Target: 16S rRNA (guanine(966)-N(2))-methyltransferase RsmD from Bacillota, possibly a single domain of it: MRVIAGKAKGTRLGSVPGSGTRPTLDRVKEALFNILQTRISGADFLDLFAGNGGIGIEALSRGARQAVLVDCSPACIRMIRQNLSAAELDGAQVLAMPVHRAVEKLSRAGIQFDIIFLDPPYGQGLVEKTLIQLSRTALLRQGGVVVAEHGVKEEINLSTSKFERNRQEKYGDTVLGFFTLREDEHDCE

Starting minibinder: MTNLEELEELVKKYGSPKQKKEFEFFKEDYLEEPDDEMLKQWVELYAGEIKSDEFKELKEKVNQ

Predicted complex (target, then binder):
Amino acid sequence: MRVIAGKAKGTRLGSVPGSGTRPTLDRVKEALFNILQTRISGADFLDLFAGNGGIGIEALSRGARQAVLVDCSPACIRMIRQNLSAAELDGAQVLAMPVHRAVEKLSRAGIQFDIIFLDPPYGQGLVEKTLIQLSRTALLRQGGVVVAEHGVKEEINLSTSKFERNRQEKYGDTVLGFFTLREDEHDCE
Amino acid sequence: MTNLEELEELVKKYGSPKQKKEFEFFKEDYLEEPDDEMLKQWVELYAGEIKSDEFKELKEKVNQ
């Protein structure tokens, strides 16, 4: 795994052996950032379930203003910090806590993001749960996007949330879903 | 002595310079917003890396 583009292009990123964490395939990461390319420069980026930090680090390398990387696994936190050091990037904050706690903390602090990414473990319903939690906060800036990596068979019910899926891209058994705030005549965009 | 204080003492006594620096990041997070499940996970990580009877005892204590 390596940084694909930007300031840290070519930097090798370590992974956590035996953690059950799978790094995002380079092709999926490249496709993601091609889709995000007009949004990434100067963006405030949130990487939920960050794993080895590859997505958040790529965002910083490509010119994000800052990235907050969240994971609750100590082995992943160690790897994120090692990978940030190897990439020599500024603008990272690491939150070593469960995602639901990080969302609450960031919300209480009044912090907002242009892009929020989540790639939770498959098969636990965490994409839906996290989207619902996010929709109850102001973490996503107006005009921002939430991106979720999930399995093609995962059902996501957003009827109780402010988010709607406006795009998806399939890569074999993996989907990148793109979610924005539902239009309300006053609150949309 | 709290479990955090006990972990700190053992990391100071047995930990590598890298583990000591790493622990200071965790300590800062824990003091701001305590989370006993996170403390348990860090104790388990260090107990697996630092082979001492004192770490084994702390691991058992936090898992009760």

All structures and all effects on binding described here come from computational prediction, and none has been measured.

## Candidate 1: E32K

With E32K, predicted binding is much weaker than for the starting design, which remains the template. In helix 2 of the binder, E32 forms a salt bridge with target K105. The mutant cannot be placed on the target with confidence, so its contacts are unknown. A likely cause is that lysine turns an attraction between opposite charges into a repulsion.

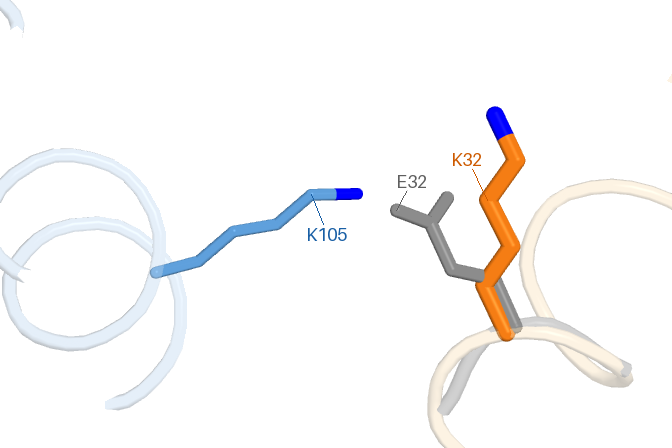
E32K, overlaid on the template's pose, is shown with target K105, with the old side chain in gray, the new one in orange and the target in blue. Each close-up shows one of several predicted models, with close polar atoms joined by dashes; only those that persist from model to model count as bonds in the text.

## Candidate 2: L45F

L45F makes predicted binding much stronger and becomes the template. In binder helix 3, leucine touches only target P74, whereas phenylalanine lies against P74, A75 and R78. The larger, flat ring probably covers more of this target helix, including the nonpolar stem of the arginine.

Elsewhere, binder D29 gains a hydrogen bond to the backbone of target A96, and binder D29 and E33 both come to rest against target M97. Binder D35 stops packing against target R101.

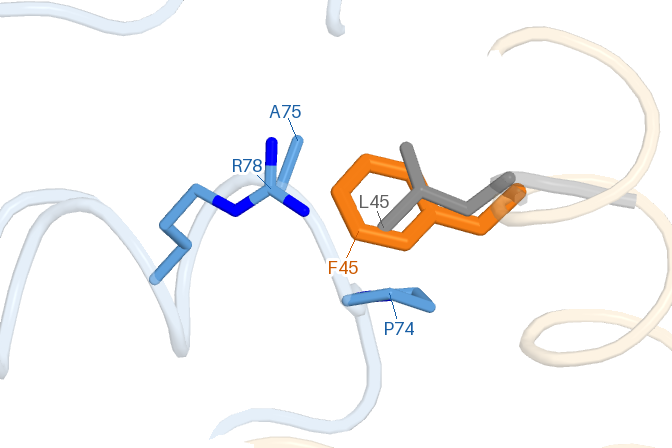
L45F is shown with target P74, A75 and R78.

## Candidate 3: F25H+E33D

F25H+E33D is computed to be favorable, and both mutations are carried forward. At position 25 in binder helix 2, histidine lies against target R81 just as phenylalanine does. In the following loop, the template's E33 touches target M97, R101 and K105 and pairs with R108, but also sits near the like charge of E104. The shorter D33 exchanges these contacts for a salt bridge with R101.

Binder E22 and D35 also gain packing against target R78 and R101, respectively, while binder D29 loses its contacts with target A96's backbone and M97, and D35 leaves target P98. Relief of the repulsion from E104 may contribute, but neither mutation can be credited separately.

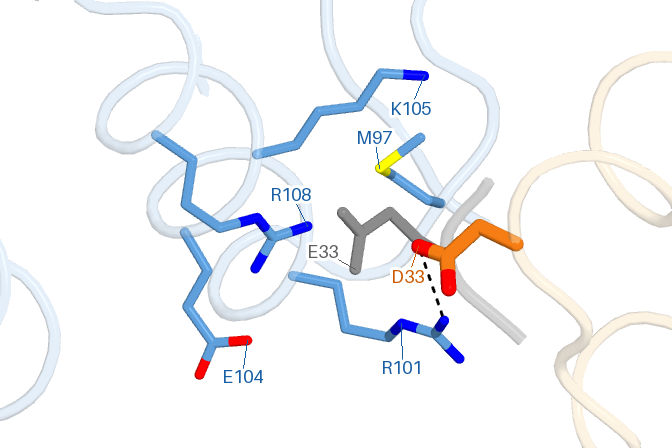
E33D is shown with target M97, R101, E104, K105 and R108.

## Candidate 4: E6R

E6R leaves predicted binding essentially unchanged and is not retained. Position 6 lies in binder helix 1, where neither glutamate nor arginine makes a lasting contact with the target. This probably explains why even a charge reversal is tolerated.

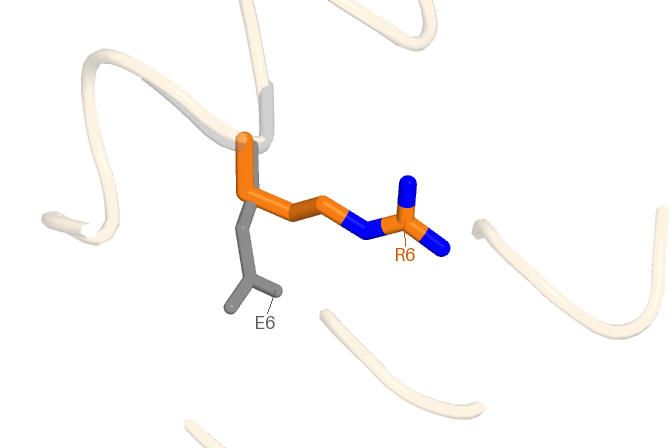
E6R is shown with no target residue near enough to draw.

## Candidate 5: D29Q+E49L

For D29Q+E49L, predicted binding is much weaker, and the template stands. D29 in binder helix 2 only grazes target A96, while E49 in helix 3 forms a salt bridge with target R78. The mutant has no reliable modelled pose. Losing the salt bridge is a plausible cause, but each mutation removes a negative charge from a binder that faces a basic surface, and their effects cannot be separated.

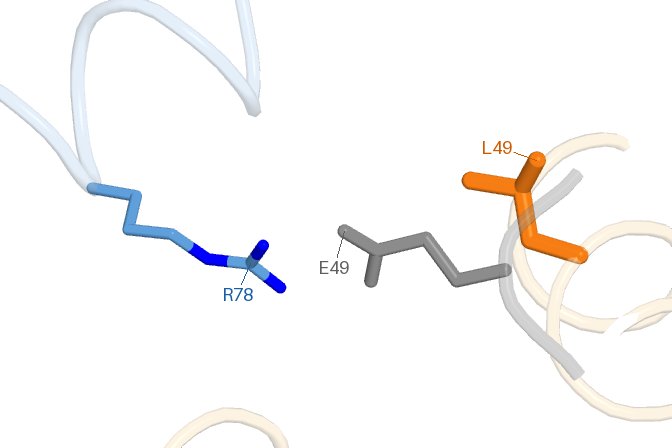
E49L, overlaid on the template's pose, is shown with target R78.

## Candidate 6: E49D

E49D is computed to be unfavorable and is dropped. Aspartate keeps the salt bridge with target R78, and binder D29 regains its hydrogen bond to the backbone of target A96, so the contacts offer no clear explanation. One possibility is that glutamate, being longer, reaches the arginine with better geometry.

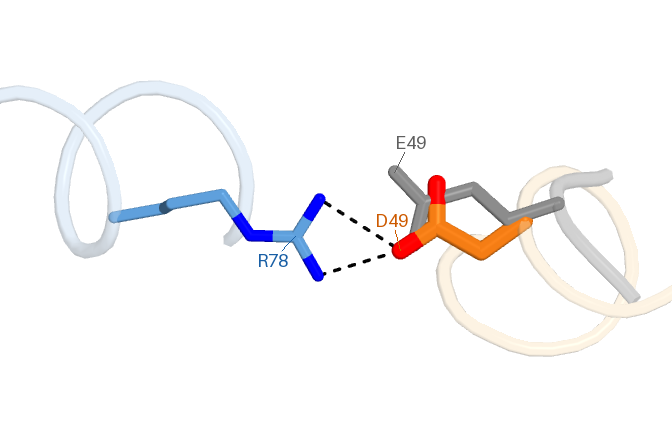
E49D is shown with target R78.

## Candidate 7: K40Q

Predicted binding is about the same with K40Q, so the template keeps its lysine. Although position 40 belongs to binder helix 3, neither side chain engages the target consistently. Binder E22 loses its packing against target R78, with no evident cost.

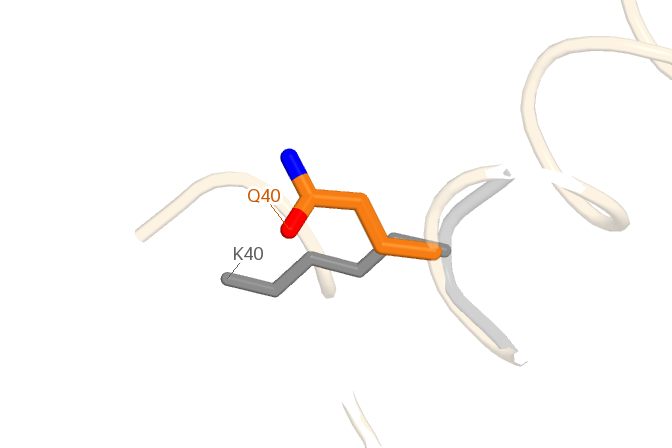
K40Q is shown without target residues, as none is close by.

## Candidate 8: P34K+D35S

P34K+D35S weakens predicted binding and is not carried forward. Both positions lie in the binder loop between helices 2 and 3. In the template, the backbone of P34 hydrogen-bonds to target R101, and D35 both rests against that arginine and forms a salt bridge with it. Neither K34 nor S35 holds a stable target contact.

The pair removes an acid, adds a positive charge near R101 and gives up a proline that may stiffen the loop. Any of these could contribute to the loss.

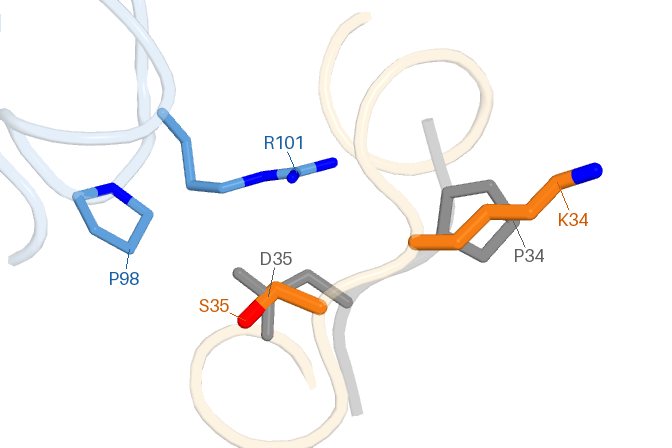
P34K and D35S are shown with target P98 and R101.

## Candidate 9: W42F

With W42F, predicted binding is weaker, and tryptophan stays. From binder helix 3, W42 spans target P74 and I77, while phenylalanine reaches only P74. The larger ring system appears to be needed to cover this nonpolar patch, as aromatic character alone does not preserve the I77 contact.

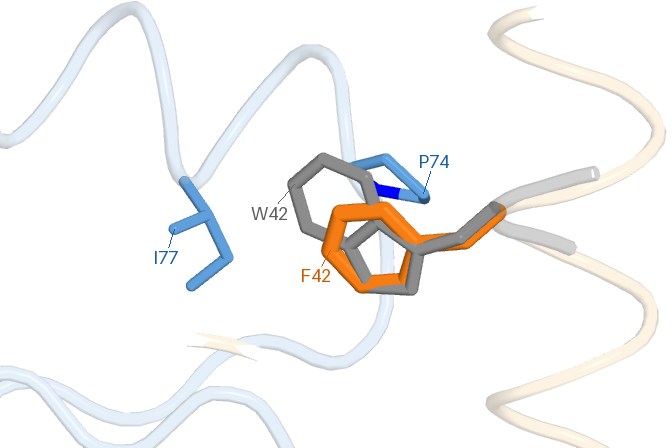
W42F is shown with target P74 and I77.

## Candidate 10: H25F+W42V

H25F+W42V is computed to be strongly unfavorable, leaving the template in place. Binder H25 ordinarily lies against target R81, and W42 against target P74 and I77, but the mutant's position on the target is uncertain.

Earlier templates accommodate F25, and the milder W42F already weakens predicted binding. Suspicion therefore falls on the small valine, which would leave much of the tryptophan's space empty, although W42V is not tested alone.

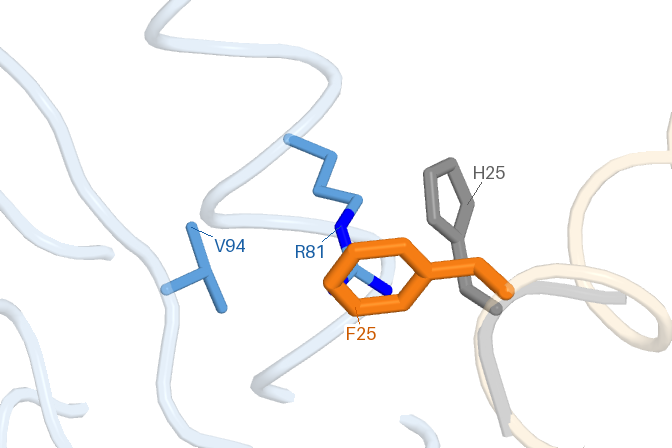
H25F, overlaid on the template's pose, is shown with target R81 and V94.

## Candidate 11: Q41K

Q41K strengthens predicted binding and enters the template. Glutamine at this position in binder helix 3 touches target P74. Lysine keeps that contact and extends to C72 in the adjacent target loop. No salt bridge appears, so the benefit probably comes from the long hydrocarbon portion of lysine lying along the surface.

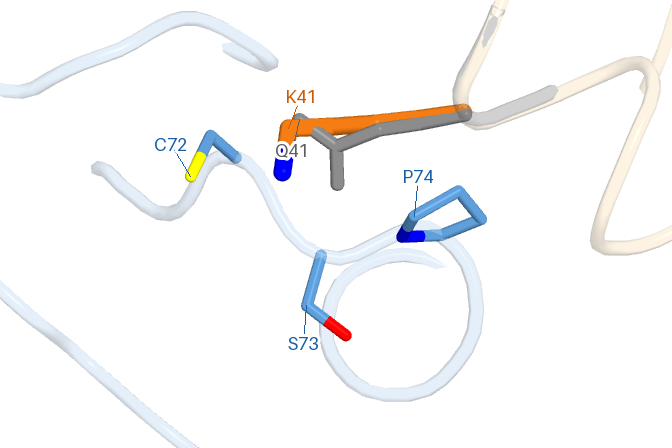
Q41K is shown with target C72, S73 and P74.

## Candidate 12: E49M

Predicted binding is weaker for E49M, which is set aside. Methionine still reaches target R78, but offers only packing in place of the salt bridge. Taken with E49D, this suggests that binder position 49 needs both the charge and the length of glutamate.

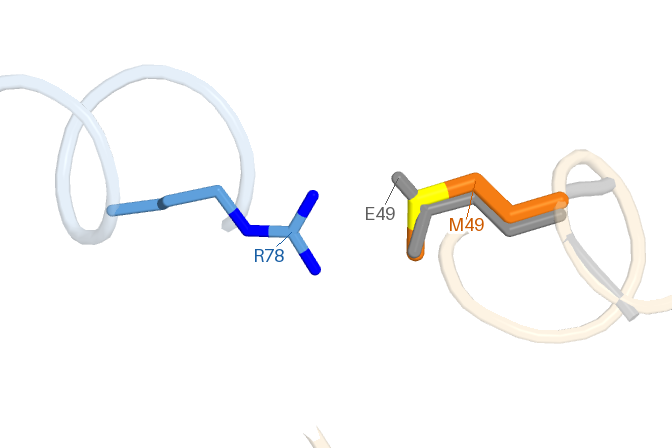
E49M is shown with target R78.

## Candidate 13: M38V

M38V is computed to be unfavorable, so methionine is retained. Near the start of binder helix 3, M38 touches C72 and P98, which belong to separate target loops. Valine keeps P98 but loses C72, presumably because it is too short to bridge them. Its branching next to the backbone also suits a helix less well.

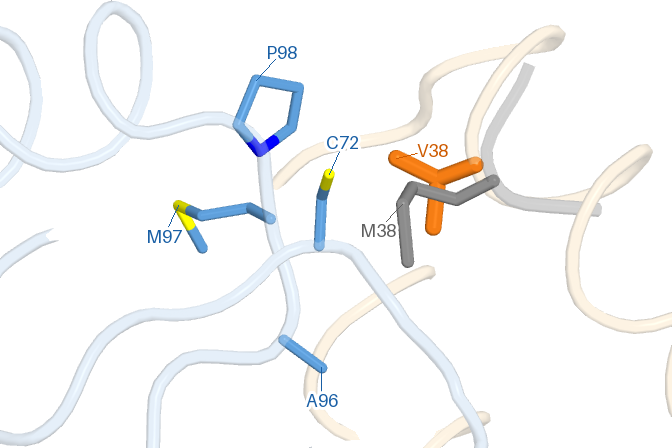
M38V is shown with target C72, A96, M97 and P98.

## Candidate 14: M38L

With M38L, predicted binding is again weaker and the template is unchanged. Leucine settles against target A96 and M97 instead of C72 and P98. Since it is nonpolar and close to methionine in size, the difference probably lies in shape: the flexible, unbranched methionine can reach surfaces that leucine misses.

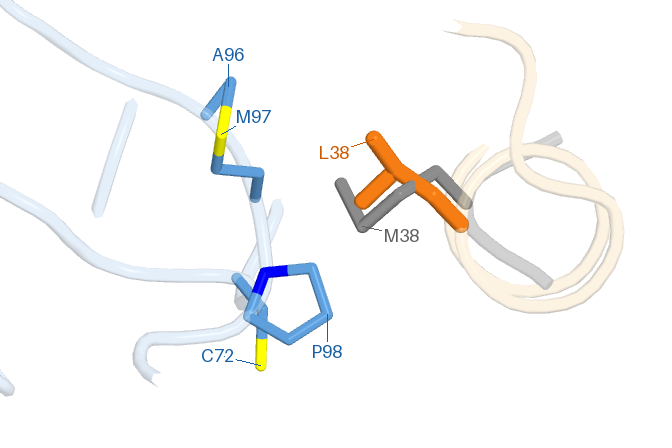
M38L is shown with target C72, A96, M97 and P98.

## Candidate 15: H25Y

H25Y has no appreciable effect on predicted binding and is not adopted. Tyrosine lies against target R81 as histidine does. The larger ring and its hydroxyl find no additional partner, which suggests that extra bulk brings little at binder position 25.

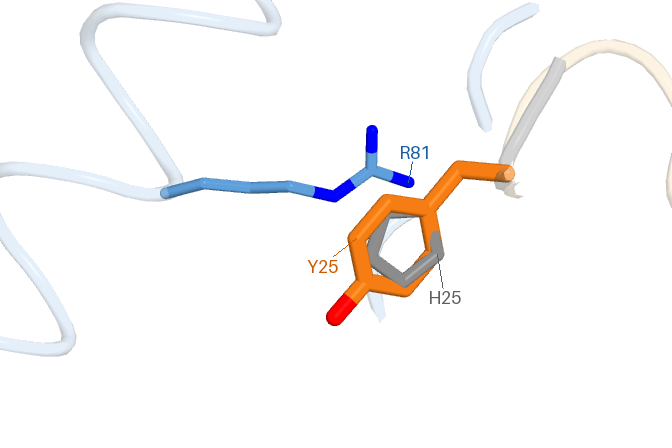
H25Y is shown with target R81.

## Candidate 16: H25E

H25E is computed to be about neutral, and histidine remains in the template. Glutamate preserves the packing against target R81 and adds a salt bridge with it. The contacts do not explain why this brings no gain, though the cost of taking charged groups out of water can offset their attraction. A ring does not appear to be required here.

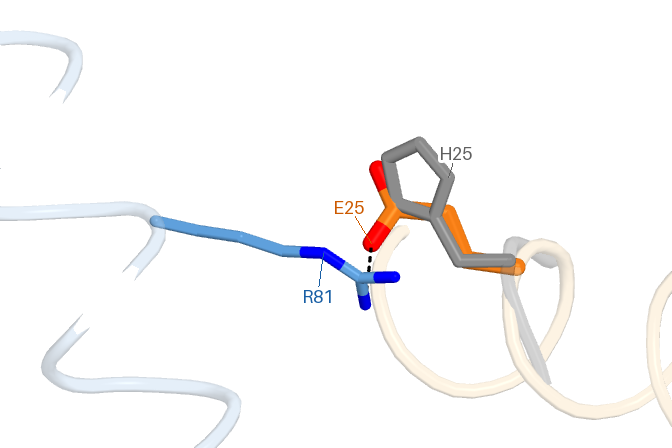
H25E is shown with target R81.

## Candidate 17: M38D

M38D gives weaker predicted binding and is not kept. Aspartate abandons target C72 and P98 and forms a salt bridge with target R101, while binder D29 gains one with target R81. These new charge pairs apparently fail to make up for the lost nonpolar packing. Like valine and leucine, aspartate misses C72, supporting the inference that methionine's reach across both loops matters.

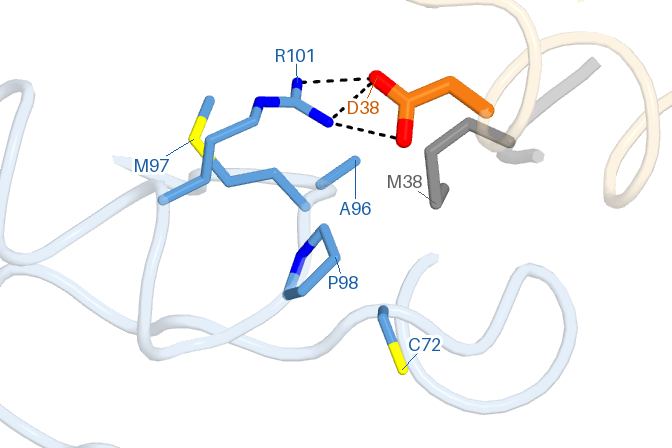
M38D is shown with target C72, A96, M97, P98 and R101.

## Candidate 18: E22I

For E22I, predicted binding is much weaker, and the template keeps its glutamate. From binder helix 2, E22 forms a salt bridge with target R78, whereas isoleucine merely rests against that residue. As with E49M, nonpolar contact seems a poor substitute for an acid beside this arginine, even when the other glutamate remains.

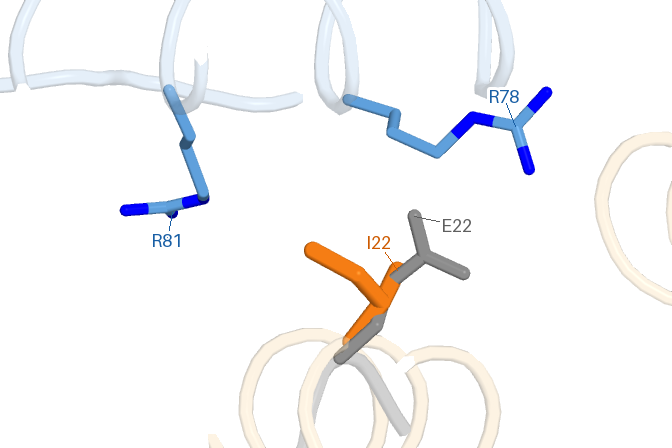
E22I is shown with target R78 and R81.

## Final design

The best design is candidate 11, which carries F25H+E33D+Q41K+L45F. Its interface is modelled with confidence, and its predicted binding is much stronger than that of the starting design.

Final sequence: MTNLEELEELVKKYGSPKQKKEFEHFKEDYLEDPDDEMLKKWVEFYAGEIKSDEFKELKEKVNQ

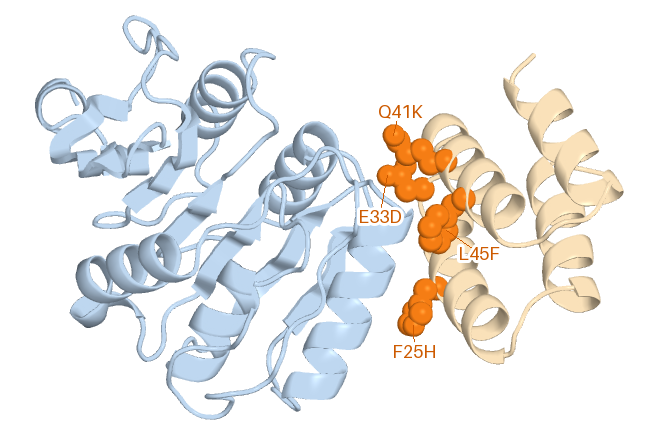
The final complex is shown with the target in pale blue, the binder in pale orange and the side chains that differ from the start as orange spheres.

## What the predictions favor

The predictions favor a binder that covers the nonpolar patch around target P74 and meets the surrounding basic residues with acids. Binder helix 3 supplies the packing: an unbranched methionine at 38 for target C72 and P98, a long lysine at 41 for C72 and P74, tryptophan at 42 for P74 and I77, and phenylalanine at 45 for P74, A75 and R78.

Around this patch, glutamates are favored at binder positions 22 and 49 for target R78, and at 32 for target K105. Binder D33, P34 and D35 engage target R101, although the evidence for each comes only from paired mutations. Binder position 25, against target R81, accepts histidine, tyrosine or glutamate about equally, and the mutations tried at 6 and 40 make little difference.

The changes to avoid, according to the predictions, are reversing the charge at binder position 32, replacing the acids at 22 or 49 with nonpolar residues, shortening E49, shrinking W42 and stripping the loop of its contacts with target R101. Nonpolar packing at position 38 is also best preserved, since trading it for a salt bridge is computed to be unfavorable.